# A nanobody interface on a putative pterin-4-alpha-carbinolamine dehydratase

The target was a bacterial protein annotated as a putative pterin-4-alpha-carbinolamine dehydratase, and the binder was a nanobody. Everything said here about structures and binding comes from computational prediction rather than measurement.

Target sequence: MNLMELASKKCIPCSTDATPMAREEAEKLVRALNGWSPAEFNGILKLQKDFIFKNFKEAIAFTNKVADIAEAEGHHPNIRIHKWNHVEIENFTHKINGLSENDFILAAKIDSITRSESTNTSE

Starting nanobody: EVQLVESGGGLVQAGGSLRLSCVASGIDSGDFFMAWYRQPPGNERDWVATILNDQTAYADSVKGRFTVSRDNAKNTLYLQMNSLEPEDTATYYCWDVLTSIWGQGTLVTVSS

Folding the sequences together gives this model.
């Protein structure tokens, strides 16, 4: 599964009966993403990436795009603007205190809106 | 609000071609992030192709036969379908990835 395939999915509400994703499965899915890390905080596995922008206005503009995606999907990340031009995104599923596929779908959509800002000359 | 209207479906013989259109309104032309899905009779919707500005991705079943494209001036998404097979028979939907809005669909029937 590649980035565009994962980003093309829609988030599905998670039941409280679902169990959190194992680290091994999370590490497989993270390979479809660019620069996200599964990391454990207080026994809860989360998915994290820090984005760096040219300036504060670009960091805010990115944050607003992330908000639009999260609202449409009904799945919301933690967002922290810091160091004036950094935006840290942290995904996890509160209902299961861990990771679900939704956290990776959201990450893939977020990666997709930043790909056009790179100096990448392919496709 | 985003509104999507598909057109171009119809009956076509196996081996033939069709071009589907999806006219979008209410979308800011800054980011064009849309997909085609299809729903074969009695089945769930399956992903077909996605476009993000100038980047594209395809389901394995359609690679080399289908091409997704866009016309920014018309806010229109296209799906060029070549070498059609009976298993391509489905209702085809456009989907705005960022707003999660669906069109109403257009039926494609491929006869053998």
């Amino acid at each position: 599964m590649n980035l565009m395939e994962l980003a093309s999915k829609k988030c599905i509400p998670c039941s409280t009966d679902a169990t959190p994703m194992a680290r091994e499965e999370a590490e497989k899915l993270v390979r479809a993403l660019n620069g996200w890390s599964p990391a454990e905080f207080n026994g809860i596995l989360k998915l994290q990436k820090d984005f760096i922008f040219k300036n504060f206005k670009e960091a805010i503009a990115f944050t607003n795009k992330v908000a639009d995606i999260a609202e449409a999907e009904g799945h919301h990340p933690n967002i922290r603007i810091h160091k004036w031009n950094h935006v840290e995104i942290e995904n996890f599923t509160h209902k299961i205190n861990g990771l679900s596929e939704n956290d990776f779908i959201l990450a893939a959509k977020i990666d997709s809106i930043t790909r056009s800002e790179s100096t990448n000359t392919s496709e | 609000e985003v509104q999507l209207v598909e057109s171009g479906g119809g009956l076509v013989q196996a081996g033939g071609s069709l071009r589907l259109s999806c006219v979008a309104s209410g979308i800011d032309s800054g980011d064009f992030f849309m997909a085609w899905y299809r729903q074969p009779p009695g089945n769930e919707r399956d992903w077909v192709a996605t476009i993000l500005n100038d980047q594209t991705a395809y389901a394995d079943s359609v690679k080399g036969r289908f091409t997704v494209s866009r016309d920014n001036a018309k806010n229109t998404l296209y799906l060029q379908m070549n070498s059609l097979e009976p298993e391509d028979t489905a209702t085809y939907y456009c989907w705005d990835v960022l707003t999660s809005i669906w069109g109403q669909g257009t039926l494609v029937t491929v006869s053998s």

Both chains were numbered sequentially, without an antibody numbering scheme. The target site combined a helical stretch from Met4 to Ser8, the adjoining loop residues Lys9 and Lys10, a helical face from Lys65 to Glu73, and a segment from Lys109 to Thr114. Each mutant was made from, and compared with, the best design up to that point, termed the reference.

## The CDR loops and the target's nonpolar side chains

The predicted verdict on L52P with L98P was that binding worsened greatly. In the reference, Leu52 of CDR2 lay against the target's Met4 and Ser112, and Leu98 of CDR3 against its Ile69 and Ile113. The mutant had no reliable pose. Proline shortens the side chain and restricts the backbone, so either edit could have disrupted this packing.

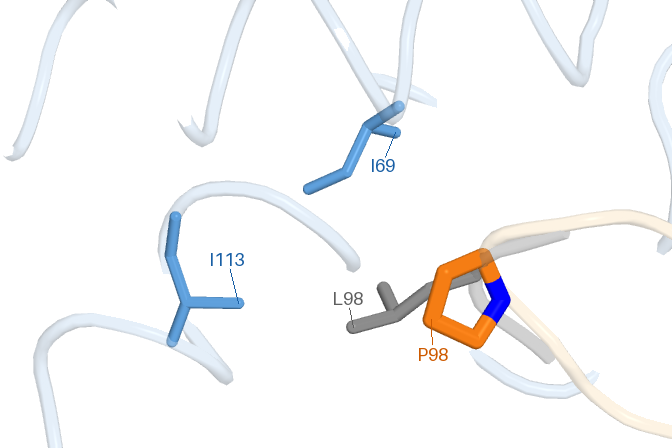
L98P laid onto the reference pose, with the old side chain gray, the new one orange, and target Ile69 and Ile113 blue. In every panel, a dashed line is a polar contact in that particular model; the text follows the consensus of the predictions, so the two can differ.

As a variant of the reference, the mutant carrying F33Y, L98F and S100R was predicted to be a far weaker binder. Phe33 of CDR1 had touched the target's Ser112, and Ser100 of CDR3 had hydrogen-bonded to its Lys10. No dependable complex emerged. All the edits added bulk, and arginine brought positive charge toward a lysine, but their effects could not be separated.

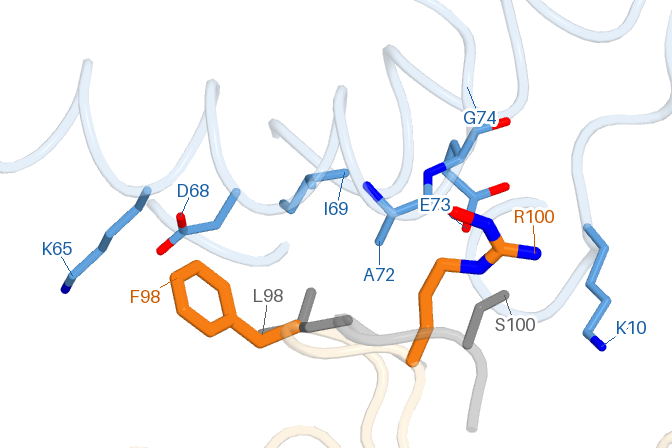
L98F and S100R near target Lys10, Ile69, Ala72 and Glu73.

The L52V mutant was about equal to the reference in predicted binding. The shorter valine kept the target's Met4 but lost Ser112, while the binder's Gln55 also came to rest on Met4. Covering the methionine therefore seemed more important than reaching the serine.

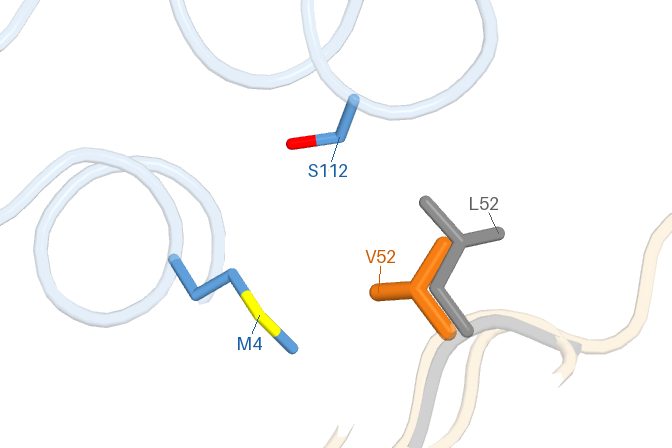
L52V beside target Met4 and Ser112.

When F33Y was made alone, expected binding was far poorer. The phenylalanine had rested on the target's Ser112, whereas the tyrosine mutant could not be placed with confidence. Only a hydroxyl had been added, suggesting that the site lacked room or a polar partner for it.

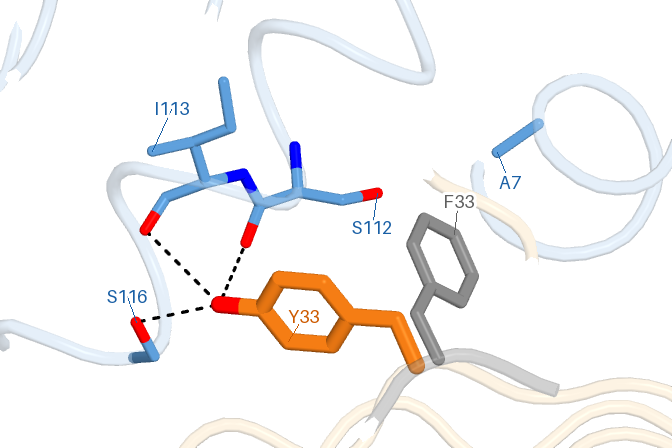
F33Y among target Ala7, Ser112, Ile113 and Ser116.

Following D54Y, Q55P and S100P, the nanobody was predicted to bind much less tightly. Asp54 of CDR2 had made no lasting contact, but Gln55 and Ser100 had hydrogen-bonded to the target's Arg115 and Lys10, respectively. The new pose was uncertain. The prolines removed these polar side chains and may also have distorted the loops.

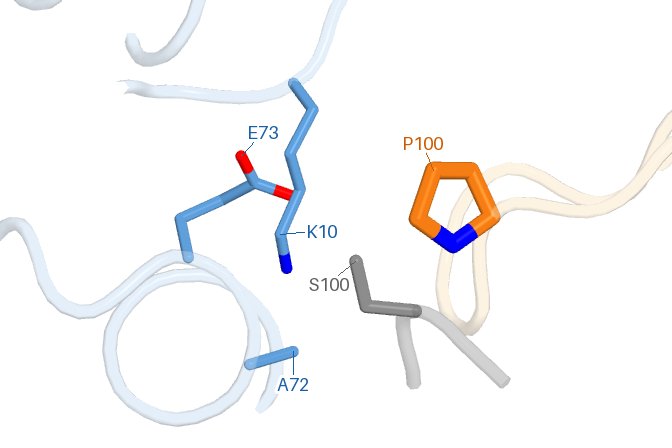
S100P near target Lys10, Ala72 and Glu73.

## The CDR1 edge and the target's Ser8 to Lys10 segment

In models of the complex, the D28T mutant bound more favorably than the reference, and it took over that role. Neither aspartate nor threonine at this CDR1 position touched the target consistently, although the binder's Trp95 gained contact with the target's Lys9. Any benefit was presumably indirect, and the contacts did not establish its cause.

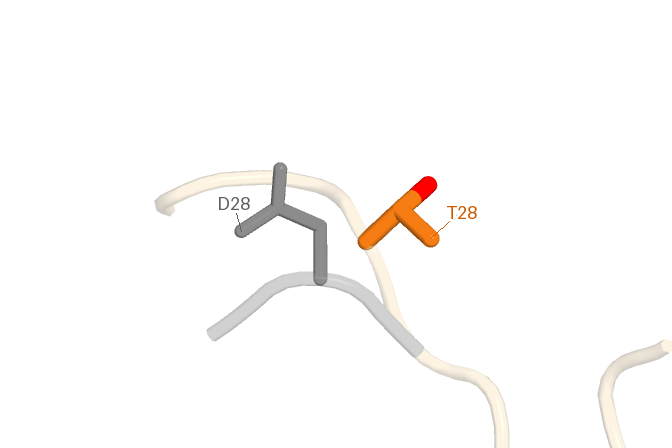
D28T, with no target residue close enough to be drawn.

For I51M with W95Y, the computed verdict was improved binding, and both edits were carried forward. Position 51 in CDR2 only grazed the target's Met4, before and after. Tyr95 in CDR3 retained the tryptophan's packing on target Ser8, Lys9 and Lys10, and added hydrogen bonds to the Lys9 backbone and to Lys109. These bonds plausibly helped, but neighboring contacts also shifted and neither edit was tested alone.

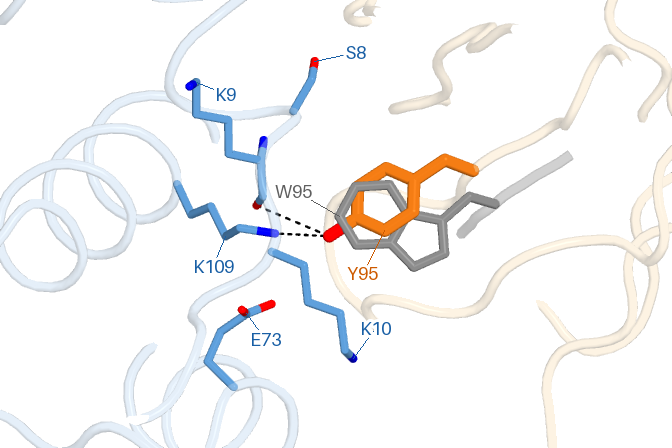
W95Y beside target Ser8, Lys9, Lys10 and Lys109.

Relative to this reference, G30D with Y95W gave a far weaker predicted binder. Gly30 of CDR1 had made no stable contact, while restoring tryptophan removed the hydroxyl available for hydrogen bonding at position 95. With no trustworthy pose, the loss could not be assigned to either edit.

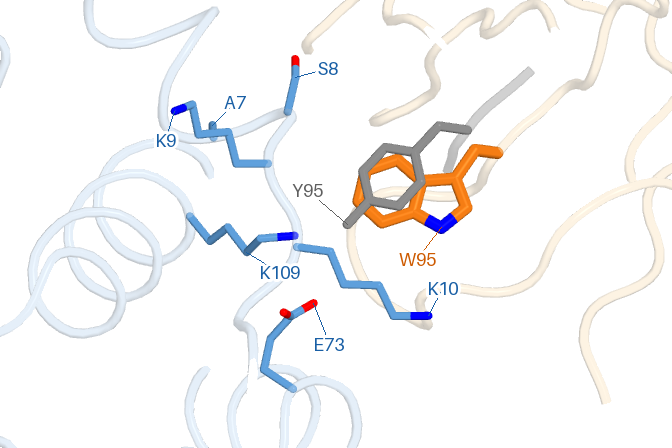
Y95W near target Ser8, Lys9, Lys10 and Lys109.

The mutant combining T50S and Y95W was also much weaker than the reference in predicted binding. Thr50 of CDR2 had touched the target's Met4 and hydrogen-bonded to its Ser8. Serine kept the hydroxyl but lacked the methyl, and again no convincing complex formed. The shared return to tryptophan was a possible cause in this background.

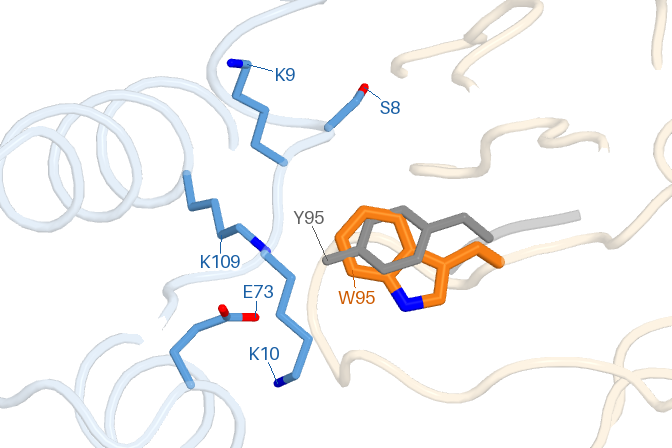
Y95W with target Ser8, Lys9, Lys10, Glu73 and Lys109.

With T50Y, binding was likely to be far poorer. The threonine had fitted against the target's Met4 and Ser8, whereas the tyrosine mutant found no secure pose. A large ring probably could not fit where a short hydroxyl-bearing side chain had reached the target.

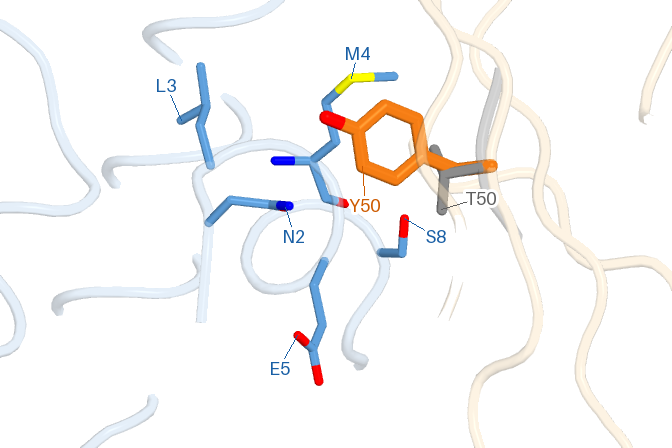
T50Y laid onto the reference pose near target Met4, Glu5 and Ser8.

After G30D, M34I and Y95W together, the nanobody was expected to bind more tightly, and this mutant became the reference. Asp30 now brushed the target's Lys65, while Trp95 packed along Ser8 to Lys10 without the tyrosine's hydrogen bonds. The binder's Ser100 gained contact with target Ala72. Only M34I distinguished this mutant from the earlier G30D and Y95W pair, so it made the difference in this combination. Neither Met34 nor Ile34 held a target contact, suggesting that isoleucine acted within the nanobody, perhaps by supporting CDR1.

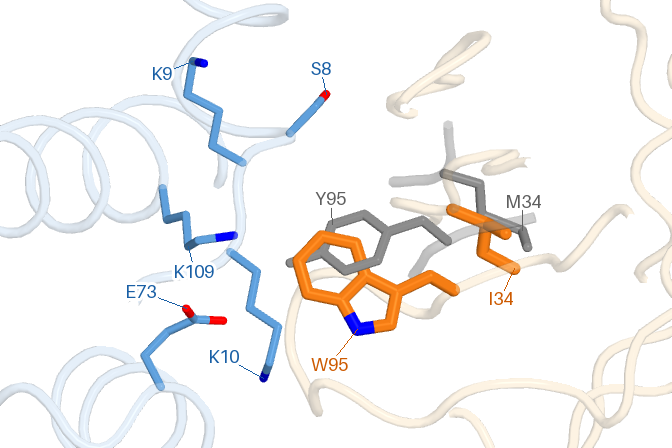
Y95W and M34I, with target Ser8, Lys9, Lys10 and Lys109.

## CDR2 and the target's Met4

In the modelled complex, the mutant with M51V, L52Y and S100Y bound far less favorably. Met51 had only skimmed the target's Met4, Leu52 had covered Met4 and Ser112, and Ser100 had engaged Lys10 and Ala72. No reliable pose remained. Crowding by either tyrosine was plausible but unproven.

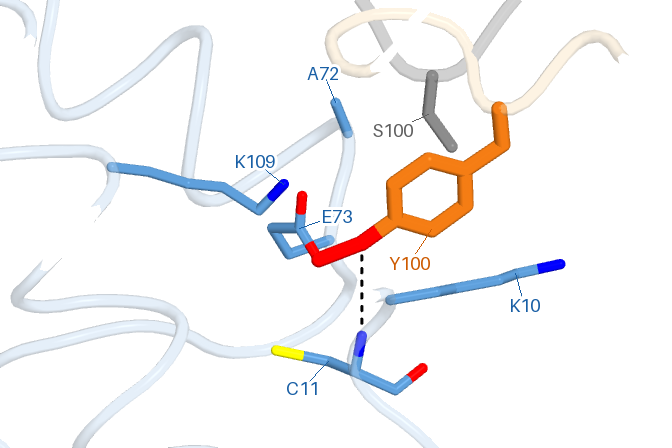
S100Y near target Lys10, Ala72, Glu73 and Lys109.

The predicted verdict on T50S alone was improved binding, and the edit was retained. Serine gave up the contact with the target's Met4 but kept the hydrogen bond to Ser8. In CDR1, Asp30 formed a salt bridge with target Lys65, and Asp31 hydrogen-bonded to the side chain and backbone of Thr114. Losing the methyl may have let the nanobody settle differently. The same edit had fared poorly alongside Y95W before Asp30 and Ile34 were present, so its effect appeared to depend on context.

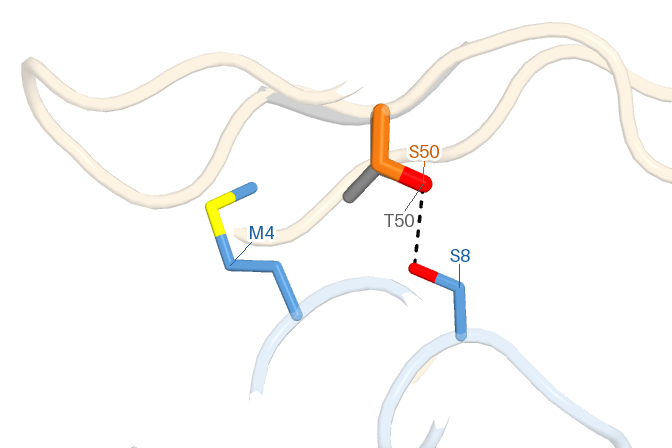
T50S beside target Met4 and Ser8.

## CDR3 and the target's Ile69 to Glu73 face

As a variant of the updated reference, V97I was computed to be a much weaker binder. Isoleucine kept this CDR3 position's packing on the target's Lys109 and also reached Ser8. However, Asp30 lost its salt bridge to target Lys65, and Asp31 lost Ile113 and the Thr114 backbone. The extra carbon may have levered CDR1 away, gaining a local contact at a greater cost elsewhere.

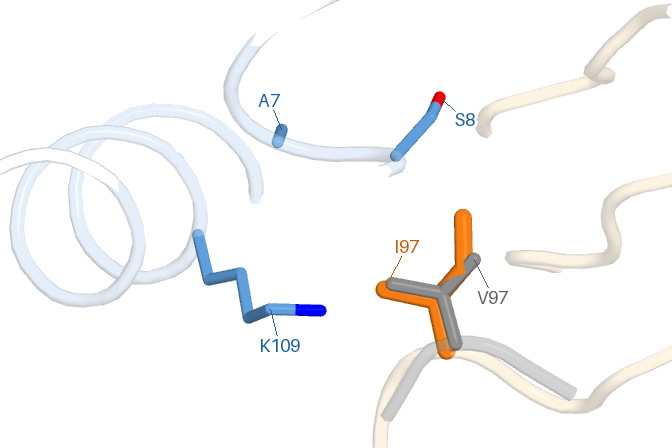
V97I near target Ala7, Ser8 and Lys109.

The L98K mutant was a far weaker predicted binder than the reference. Leucine had spanned the target's Ile69 and Ile113, and with lysine the pose became uncertain. A charged amine probably suited this hydrophobic patch poorly, even with target Asp68 nearby.

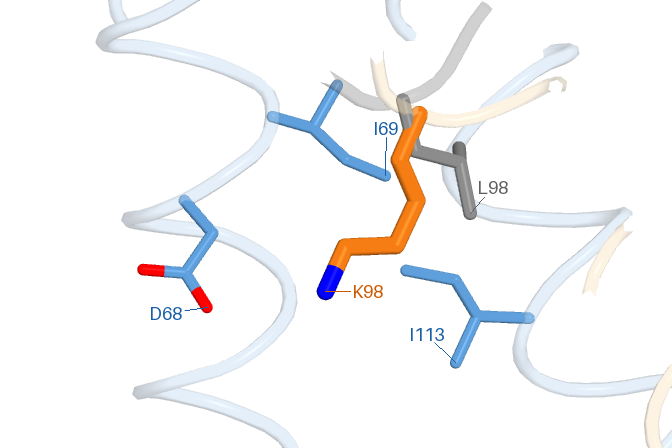
L98K near target Asp68, Ile69 and Ile113.

When L52N, W95Y and S100Y were combined, expected binding was much poorer. Asn52 kept the target's Met4 but lost Ser112, and Tyr95 only grazed Ser8 and Lys10, without its earlier hydrogen bonds. Tyr100 exchanged the hydrogen bond to target Lys10 for one to Glu73, and lay against Lys10, Ala72 and Glu73. CDR1 lost its links to Lys65, Ile113 and the Thr114 backbone. The new contacts apparently did not compensate, although no single edit could be blamed.

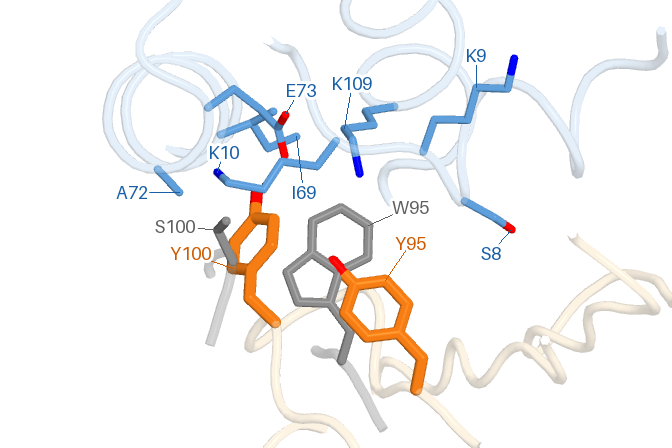
S100Y and W95Y near target Ser8, Lys10, Ala72 and Glu73.

Following L98E, the nanobody was predicted to bind far less tightly. Glutamate made only glancing contact with the target's Asp68, Ile69 and Ala72, and both it and the binder's Asp31 lost Ile113. Since opposite charges had each fared badly here, the loss of hydrophobic packing was the simplest common explanation.

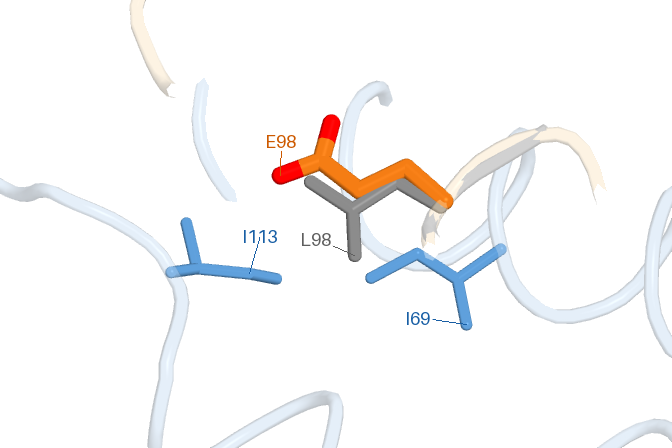
L98E beside target Ile69 and Ile113.

In the modelled complex, the mutant with S50T, V97T and S100N bound much less favorably. Thr50 kept the hydrogen bond to the target's Ser8 and packed against it. Thr97 had only slight contact with Lys109, and Asn100 touched Lys10 and Ala72 without the serine's hydrogen bond. The binder's Phe33 and Leu98 lost target Ala7 and Ile113, respectively. Weakened packing may have outweighed new polar links from Asp31 to target Lys65 and from Asn53 to target Thr114.

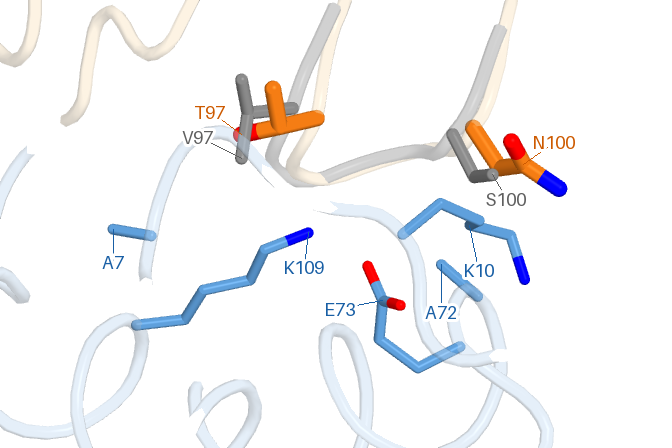
S100N and V97T near target Ala7, Lys10, Ala72 and Lys109.

## The interface as a whole

The best design was the mutant obtained with T50S alone, which differed from the start by D28T, G30D, M34I, T50S and I51M. Its predicted binding was far better than that of the starting nanobody, and its interface was modelled with confidence.

Final nanobody: EVQLVESGGGLVQAGGSLRLSCVASGITSDDFFIAWYRQPPGNERDWVASMLNDQTAYADSVKGRFTVSRDNAKNTLYLQMNSLEPEDTATYYCWDVLTSIWGQGTLVTVSS

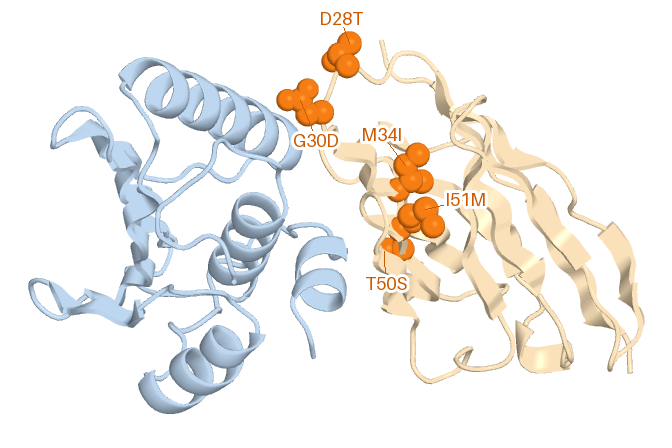
The final complex, with the target pale blue, the binder pale orange and the side chains that differ from the start as orange spheres.

The predictions favored a closely fitted hydrophobic center, with the binder's Leu98 on target Ile69 and Ile113, Val97 on Lys109, and Phe33 on Ala7. Leucine or valine at binder position 52 served to cover target Met4. An aromatic residue at position 95 lay along the target's Lys9 and Lys10, with the choice of tryptophan or tyrosine depending on the background. Framework Tyr37 and Trp47 met target Ser8, but were never varied.

Around this center, the models favored small hydroxyl-bearing residues at binder positions 50 and 100, facing target Ser8 and Lys10, and aspartates at 30 and 31, facing Lys65 and Thr114. Thr28 and Ile34 appeared to help without touching the target. The predictions argued against charge at position 98, tyrosine at 33 or 50, and even slight enlargement at 97. Prolines in the contacting loops and larger residues at 100 were also disfavored, though tested only in combinations.